Shaping a nanobody against a prevent-host-death family protein

Our target is a prevent-host-death family protein from Pseudomonadota, a family known for the antitoxins of bacterial toxin-antitoxin systems. The sequence we use may be just one domain of it.

The target sequence: METFSIRDLRDRTGDLVRGAEAGELALVAKHGRPVFLALPFDETLVREGVLAALALKLFATDVVSLGKAARIARLSQEAFITLCGTHGVAVVRYGADELQKELEDMNGVPGR

We begin with a nanobody of 112 residues: EVQLVESGGGLVQAGGSLRLSCVASGINLGDGWVAWYRQPPGNERDWVATIWGRLRTYADSVKGRFTVSRDNAKNTLYLQMNSLEPEDTATYYCWDYRTDIWGQGTLVTVSS

Computed backbone of the complex, before any changes:
């Protein structure tokens, strides 16, 4: 995901448009403060709606956790994982981290 | 009480390095938007670097020399500053977007 300054909006409008045509979420910031997200108007948006499309793109770029992405989409974590699978978005980062923590909490590593 | 506390500032010669830390308490930085700013003597506060999830962005003046990072286990934001120049002399602040809270700052002085 690419971040654009206000000056970039004037000087790099073509890059913003090309990114959106490629399905890439863009962030516009002013002096290090976020102002708005440019959500691509693509098949994901048309099929799933704004909240689900945004959540998928934020999760796919690792901006938000699985739990937060599911909350943004207004879905259970299980339903959001299914949605990720439908759109080819990997959840390995979530599964590995959470499984690792659960195993550590239950016994093994902490019990050392 | 919510606090951000910067540390690691000091006097360093040009070409040197420093690592700044910003420890958060009372809030979790998580995968949220957190940033470094600096205020040169007698000037306005300028944006330096931002981290949001895996997204890292830098002001043009520090690209290639500074690296922002976050350790969620320690609830800490870092700024690694390399190849320091006298123009980098400023009070450095961390800032959390969600809470709009600033730290009290840490002074960095770069002598020629």
């Amino acid at each position: 995901m690419e971040t654009f300054s206000i000056r970039d909006l004037r000087d790099r409008t073509g890059d913003l448009v090309r990114g959106a045509e490629a399905g890439e979420l863009a962030l516009v910031a002013k002096h290090g403060r976020p102002v708005f997200l440019a959500l691509p108007f693509d098949e994901t948006l048309v099929r799933e709606g704004v909240l689900a499309a945004l959540a998928l793109k934020l999760f796919a770029t690792d901006v938000v956790s699985l739990g937060k992405a599911a909350r943004i989409a207004r879905l259970s974590q299980e339903a959001f994982i299914t949605l990720c699978g439908t759109h080819g978005v990997a959840v390995v980062r979530y599964g590995a981290d959470e499984l690792q923590k659960e195993l550590e909490d239950m016994n093994g590593v902490p019990g050392r | 009480e919510v606090q951000l506390v910067e540390s690691g500032g000091g006097l360093v010669q040009a070409g040197g390095s420093l690592r700044l830390s910003c420890v958060a308490s009372g809030i979790n930085l998580g995968d949220g938007w957190v940033a470094w700013y600096r205020q040169p003597p007698g000037n306005e506060r300028d944006w330096v670097a931002t981290i949001w999830g895996r997204l890292r962005t830098y002001a043009d003046s520090v690209k290639g020399r500074f690296t922002v990072s976050r350790d969620n286990a320690k609830n800490t934001l870092y700024l690694q500053m390399n190849s320091l120049e006298p123009e980098d002399t400023a009070t450095y602040y961390c800032w959390d977007y969600r809470t709009d809270i600033w730290g009290q700052g840490t002074l960095v002085t770069v002598s020629s």

The site on the target takes in strand residues Thr3, Leu27, Ala29, Arg33, Pro34 and Leu37, helix residues Leu58 and Lys68, and loop residues Met1, His31, Gly32 and Asp62 through Ser65. The nanobody meets it with its three variable loops, CDR1 to CDR3, and part of its framework. Numbering runs sequentially along each chain, without an antibody scheme.

Every structure here, and every gain, loss or tie, is a computational estimate rather than a measurement. Each design adds one binder mutation to the best design so far and is compared with it.

1. With T57N, in CDR2, the modelled complex seems just as tightly bound. Threonine rests against the target's Thr3, and asparagine, also small and polar, does the same. Elsewhere, the binder's Asp31 loses its salt bridge to the target's Lys68, and the binder's Arg54 is no longer near the like charge of the target's Arg93. We keep the starting design.

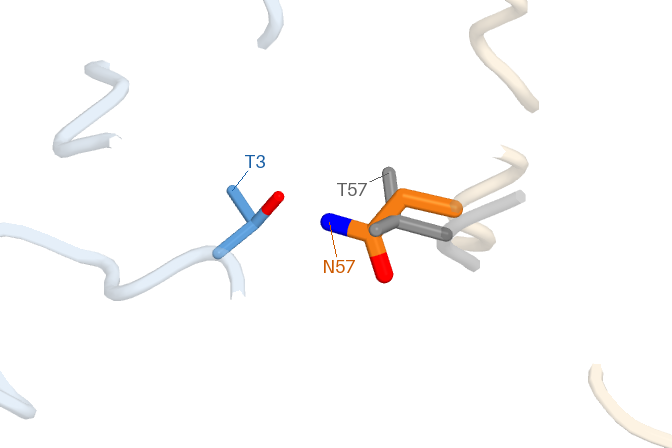
T57N beside the target's Thr3, with the old side chain in gray, the new one in orange and the target in blue. Dashes in these pictures mark polar contacts in a single prediction; the text counts only contacts that most of the models share.

2. After D31Y, in CDR1, the predicted interaction is undisturbed. Aspartate lies against the target's Val63 and Val64, hydrogen-bonds to the backbone of Ser65 and pairs with Lys68. Tyrosine gives up the charge and leans on the target's Ser65 and Lys101 instead. Perhaps the new packing makes up for the lost bonds, but with no gain, aspartate stays.

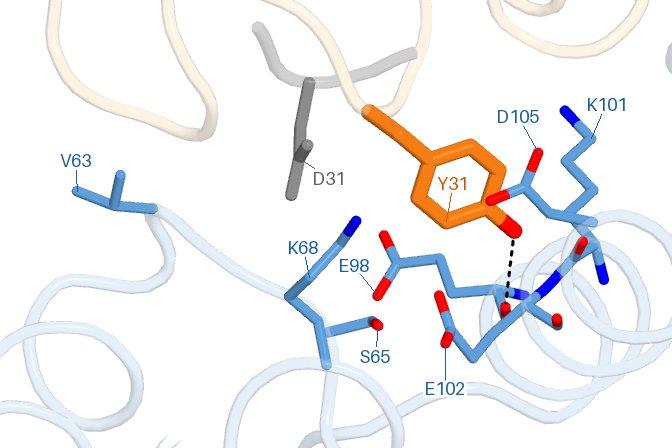
D31Y with nearby target residues, including Val63, Ser65, Lys68 and Lys101.

3. There is reason to expect that W52L, in CDR2, makes binding to the target much weaker. Tryptophan spans a hydrophobic patch made of the target's Met1, Leu27, Leu37, Leu58 and Val63. With leucine, the complex cannot be modelled reliably, so we have no new contacts to read. Leucine is hydrophobic too, but probably too small to cover this patch. Trp52 stays.

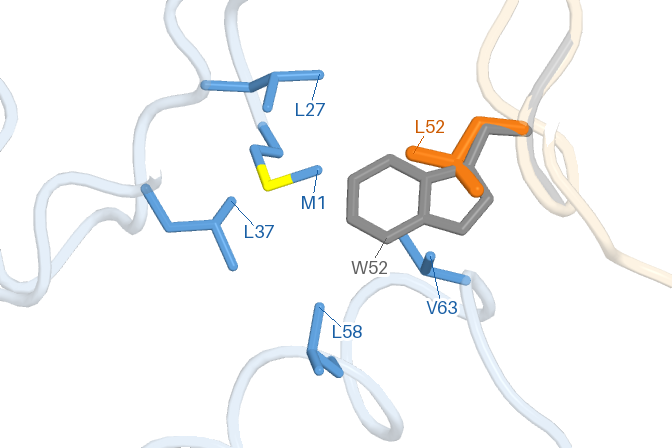
W52L laid onto the earlier design's pose, among the target's Met1, Leu27, Leu37, Leu58 and Val63.

4. L55A, in CDR2, is predicted to give a poorer binder than the best design so far. Leucine sits against the target's Met1, while alanine only grazes Met1 and Val63. A lone methyl group presumably buries too little of these nonpolar neighbours, so we keep leucine.

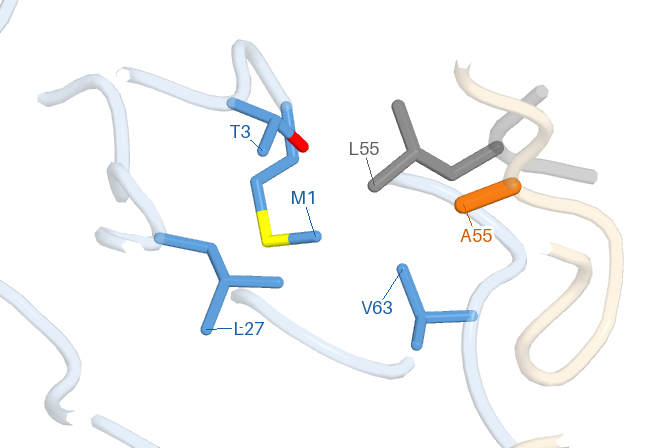
L55A near the target's Met1, Thr3, Leu27 and Val63.

5. With L55I applied, predicted binding is maintained. Isoleucine keeps leucine's contact with the target's Met1 and also reaches Val63, while the binder's Asp31 and Arg54 lose the same charged neighbours as in design 1. Set beside alanine, this suggests that hydrophobic bulk matters here more than exact branching. We continue with leucine.

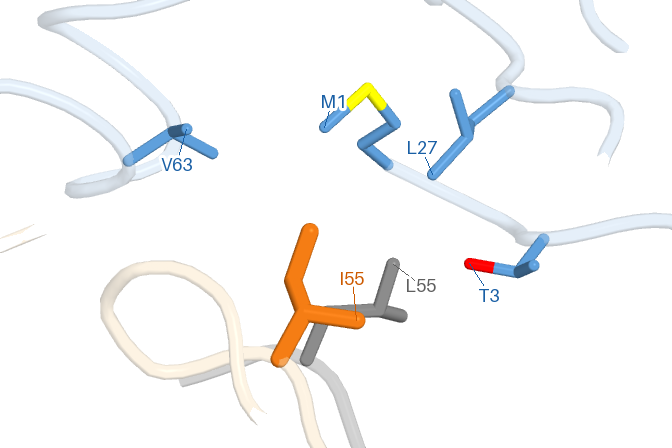
L55I near the target's Met1, Thr3, Leu27 and Val63.

6. The computed effect of T57S on binding is neutral. Without threonine's methyl group, the contact with the target's Thr3 fades to a light touch, and the binder's Arg54 again parts from the target's Arg93. The Thr3 contact appears to contribute little, and the starting design remains our reference.

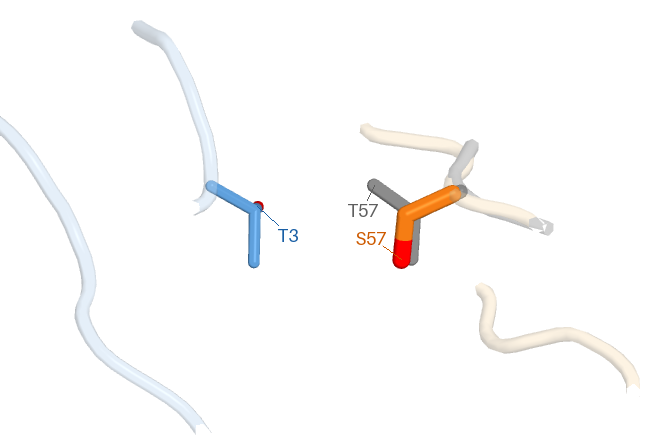
T57S beside the target's Thr3.

7. With W95Y, in CDR3, the modelled complex seems far more loosely bound. Tryptophan lies against the target's Arg33, and a broad aromatic ring is a natural partner for arginine. Tyrosine makes a hydrogen bond to it instead, and the neighbours rearrange. The binder's Trp33 loses its hold on the target's Leu27 and Gly32, and the binder's Tyr37 loses its bond to the backbone of His31. New contacts, from the binder's Thr50 to Gly32 and Tyr97 to Arg33, apparently cannot compensate. We keep the larger ring, which may help seat this whole region.

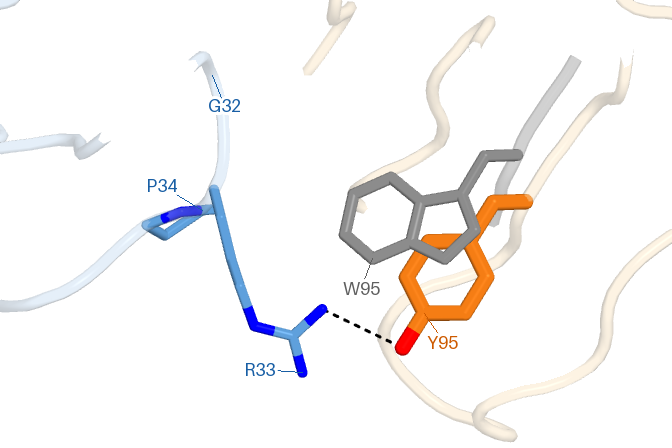
W95Y with the target's Gly32, Arg33 and Pro34.

8. Due to Y97G, in CDR3, the predicted interaction is undermined. Tyrosine rests on the target's Pro34, a common pairing of rings, and glycine makes no lasting contact. The binder's Trp33 and Tyr37 also lose their hydrogen bonds to the backbone of the target's Gly32, though the binder's Thr50 gains one. Losing the ring contact is a plausible cause, and Tyr97 stays.

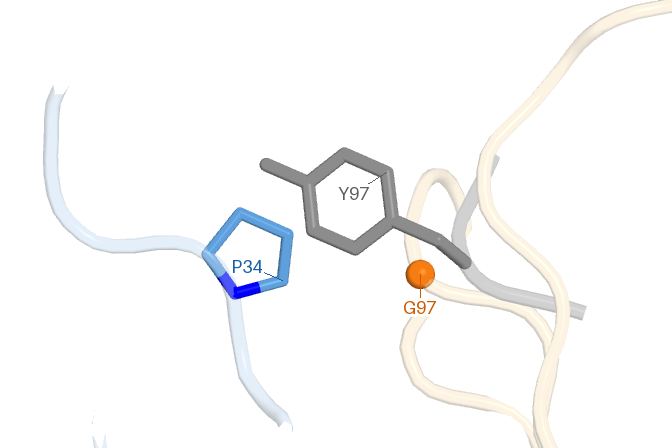
Y97G beside the target's Pro34.

9. There is reason to expect that R98P, in CDR3, makes binding to the target stronger. Neither arginine nor proline holds a steady contact with the target, so direct contacts do not explain this. Proline restricts the backbone and might steady the loop. Over in CDR2, Arg54 gains a backbone hydrogen bond with the target's Val63, Leu55 now packs against Val63 too, and Thr57 leaves the target's Thr3. This becomes the best design so far, and Pro98 is carried forward.

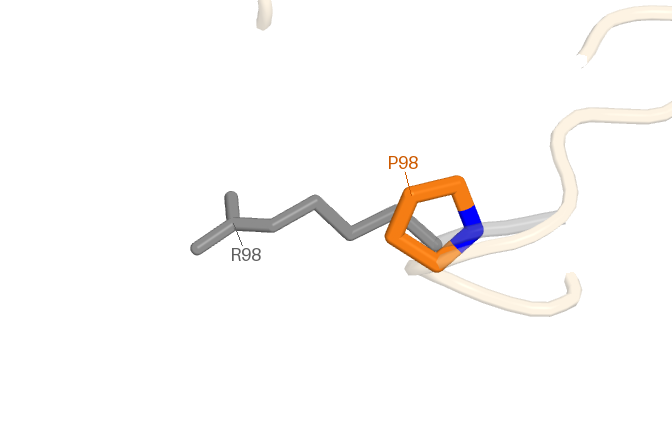
R98P with the old binder laid onto the new pose, where no target residue is close enough to be drawn.

10. R54I, in CDR2, is predicted to give a much poorer binder than the best design so far. Arginine forms a salt bridge with the target's Asp62, lies along Asp62, Val63 and Ser65, and makes that backbone bond to Val63. Isoleucine keeps only the packing on Asp62. A nonpolar group now faces a carboxylate that has lost its partner, which probably explains the drop. Arg54 stays.

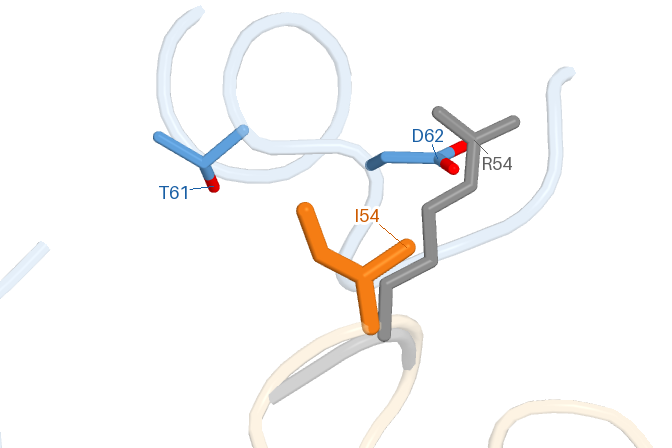
R54I with the old binder laid onto the new pose, beside the target's Thr61 and Asp62.

11. With R54S applied, predicted binding is reduced. Serine still touches the target's Asp62 and makes hydrogen bonds to the backbones of Thr61 and Asp62, but the salt bridge is gone. The binder's Leu55 also leaves the target's Val63, while Thr57 returns to Thr3. The polar bonds may be why serine loses less than isoleucine, yet neither replaces arginine's charge and reach, so we keep arginine.

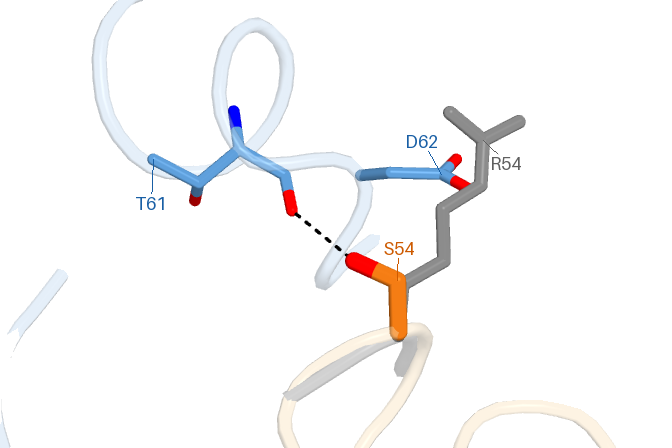
R54S with the old binder laid onto the new pose, beside the target's Thr61 and Asp62.

12. The computed effect of W52S on binding is strongly negative. Tryptophan still covers the target's Met1, Leu27, Leu37, Leu58 and Val63, and with serine no trustworthy arrangement of the complex emerges. A small polar group offers little to that greasy surface, so the result fits a need for nonpolar bulk. We retain Trp52.

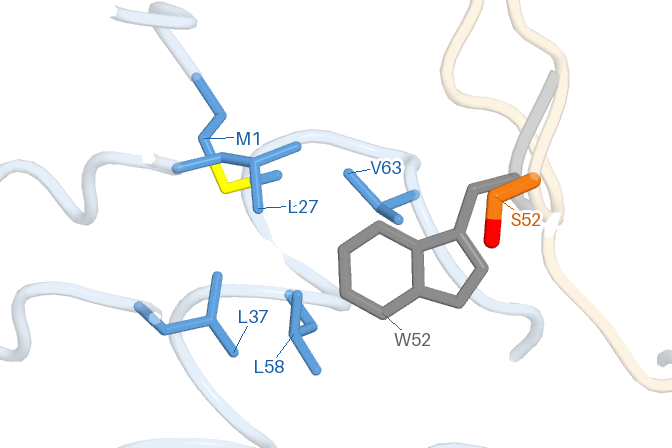
W52S laid onto the earlier design's pose, among the target's Met1, Leu27, Leu37, Leu58 and Val63.

13. With W33A, in CDR1, the modelled complex seems more loosely bound. Tryptophan does two jobs, packing against the target's Leu27, Ala29 and Pro34 and hydrogen-bonding to the backbone of Gly32. Alanine does neither. The binder's Thr50 picks up a bond to Gly32 and Thr57 touches Thr3, while Asp31 loses its salt bridge. Those small gains seem a poor substitute for the ring, and Trp33 stays.

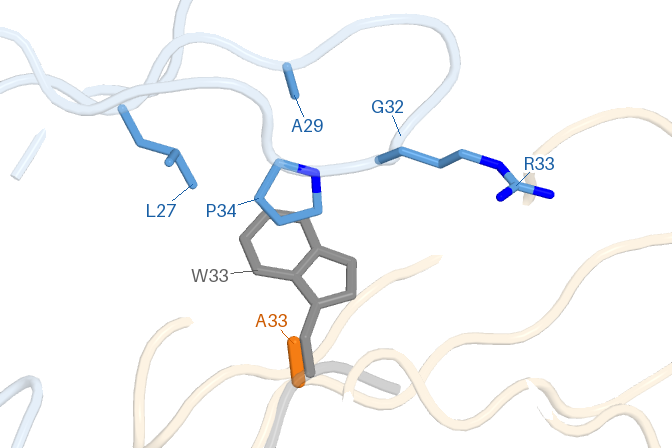
W33A with the target's Leu27, Ala29, Gly32, Arg33 and Pro34.

14. Due to G53M, in CDR2, the predicted interaction is reinforced. Glycine hardly reaches the target's Val63, whereas methionine settles against both Val63 and Val64. The binder's Arg54 gains contact with Val64 as well, though Trp52 eases away from Met1 and Val63. A flexible hydrophobic side chain probably helps by covering valine surface that glycine leaves open. The best design so far now carries Met53 and Pro98.

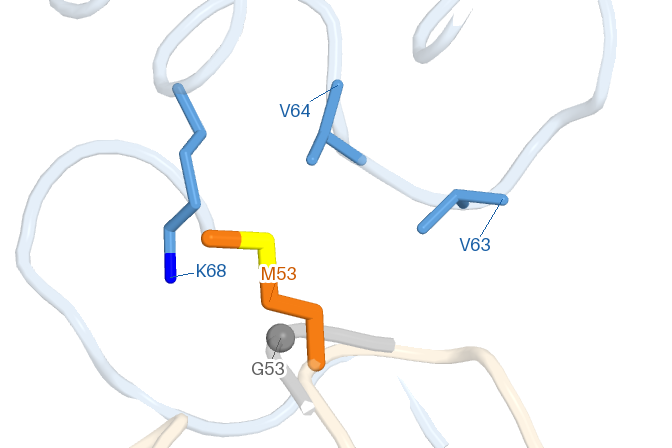
G53M with the target's Val63, Val64 and Lys68.

15. There is reason to expect that T57N, on this new background, makes binding neither stronger nor weaker. Threonine is back against the target's Thr3, and this time asparagine turns that contact into a hydrogen bond. Such a bond may be worth little more than the bonds to water it replaces. We stay with threonine.

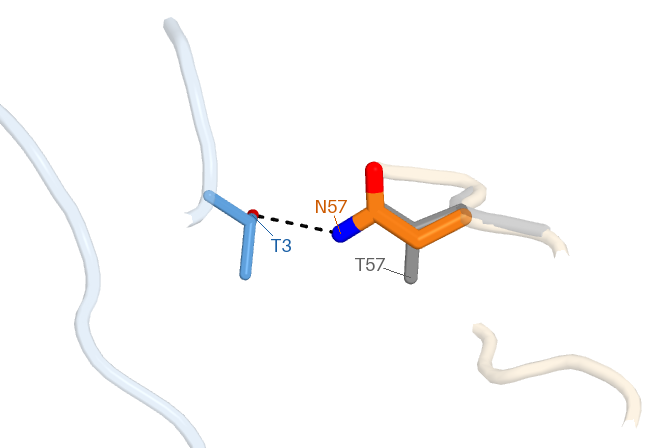
T57N beside the target's Thr3.

16. Y97W is predicted to give a binder on par with the best design so far. Tryptophan rests on the target's Pro34 just as tyrosine does. Either ring seems enough to cover the proline, and the extra size finds no further partner, so tyrosine remains.

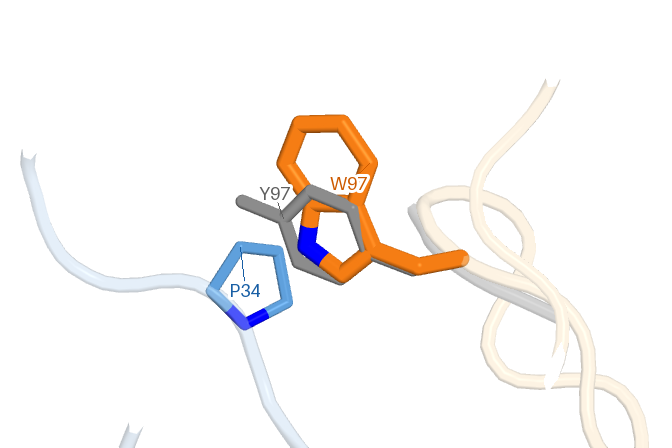
Y97W beside the target's Pro34.

17. With Y97S applied, predicted binding is reduced. Serine only brushes the target's Pro34, and the binder's Arg54 loses contact with the target's Val64. Serine retains a hydroxyl but no ring. Together with glycine and tryptophan, it points to the ring as the useful part of Tyr97, which we keep.

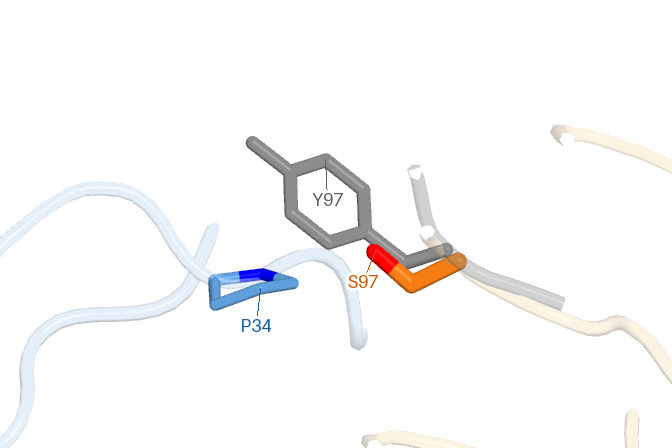
Y97S beside the target's Pro34.

18. The computed effect of W52L, now next to Met53, is strongly negative. Tryptophan here only lightly touches the target's Met1, Leu37, Leu58 and Val63, so it might look dispensable. Yet leucine ends up against the target's Pro34, and the binder's Trp33 moves onto the target's Arg33, losing Leu27, Ala29 and its bond to Gly32, where the binder's Thr50 gains one. The bulk of Trp52 may therefore hold the interface in register even when its own contacts are light. It stays.

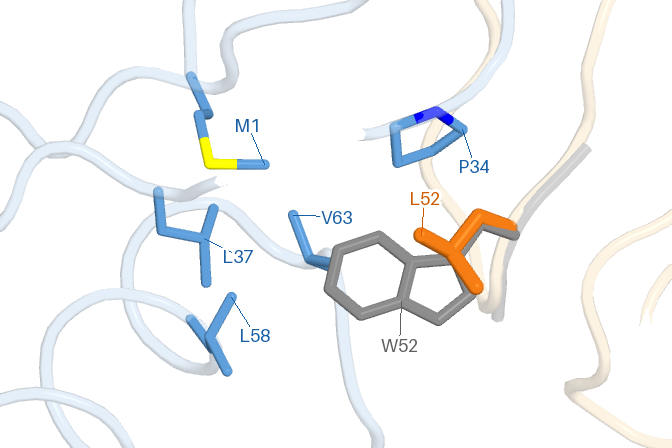
W52L with the target's Met1, Pro34, Leu37, Leu58 and Val63.

The best design overall is design 14, which carries R98P and G53M. It is predicted to bind far better than the starting nanobody, and its interface is modelled with confidence.

Its sequence: EVQLVESGGGLVQAGGSLRLSCVASGINLGDGWVAWYRQPPGNERDWVATIWMRLRTYADSVKGRFTVSRDNAKNTLYLQMNSLEPEDTATYYCWDYPTDIWGQGTLVTVSS

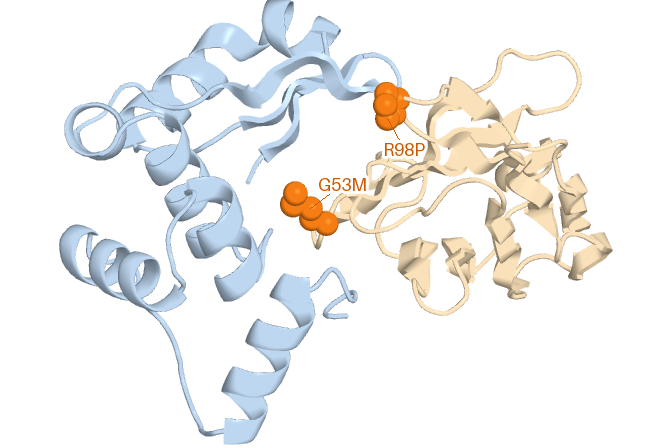
The whole final complex, with the target in pale blue, the binder in pale orange and the side chains that differ from the start as orange spheres.

So what does this target want from a binder? The predictions favor large aromatic side chains: Trp52 by the hydrophobic patch around the target's Leu37 and Leu58, Trp95 against its Arg33, Trp33 over its Leu27, Ala29 and Pro34, and tyrosine or tryptophan at position 97 on its Pro34. Along the target's loop from Asp62 to Ser65, they favor Arg54 to pair with the aspartate and Met53 to cover the valines, with leucine or isoleucine at position 55 reaching toward the target's Met1. Proline is favored at position 98, apparently for indirect reasons.

Binder positions 31 and 57 tolerate the substitutions tried. The binder's Tyr37 and Trp47 meet the target's His31 and Gly32, and its Asp100 pairs with the target's Arg33, but these three are never mutated, so their weight is unknown. What the predictions disfavor is shrinking the aromatic residues, trimming position 55 to alanine, or giving up Arg54, especially for a nonpolar residue like isoleucine.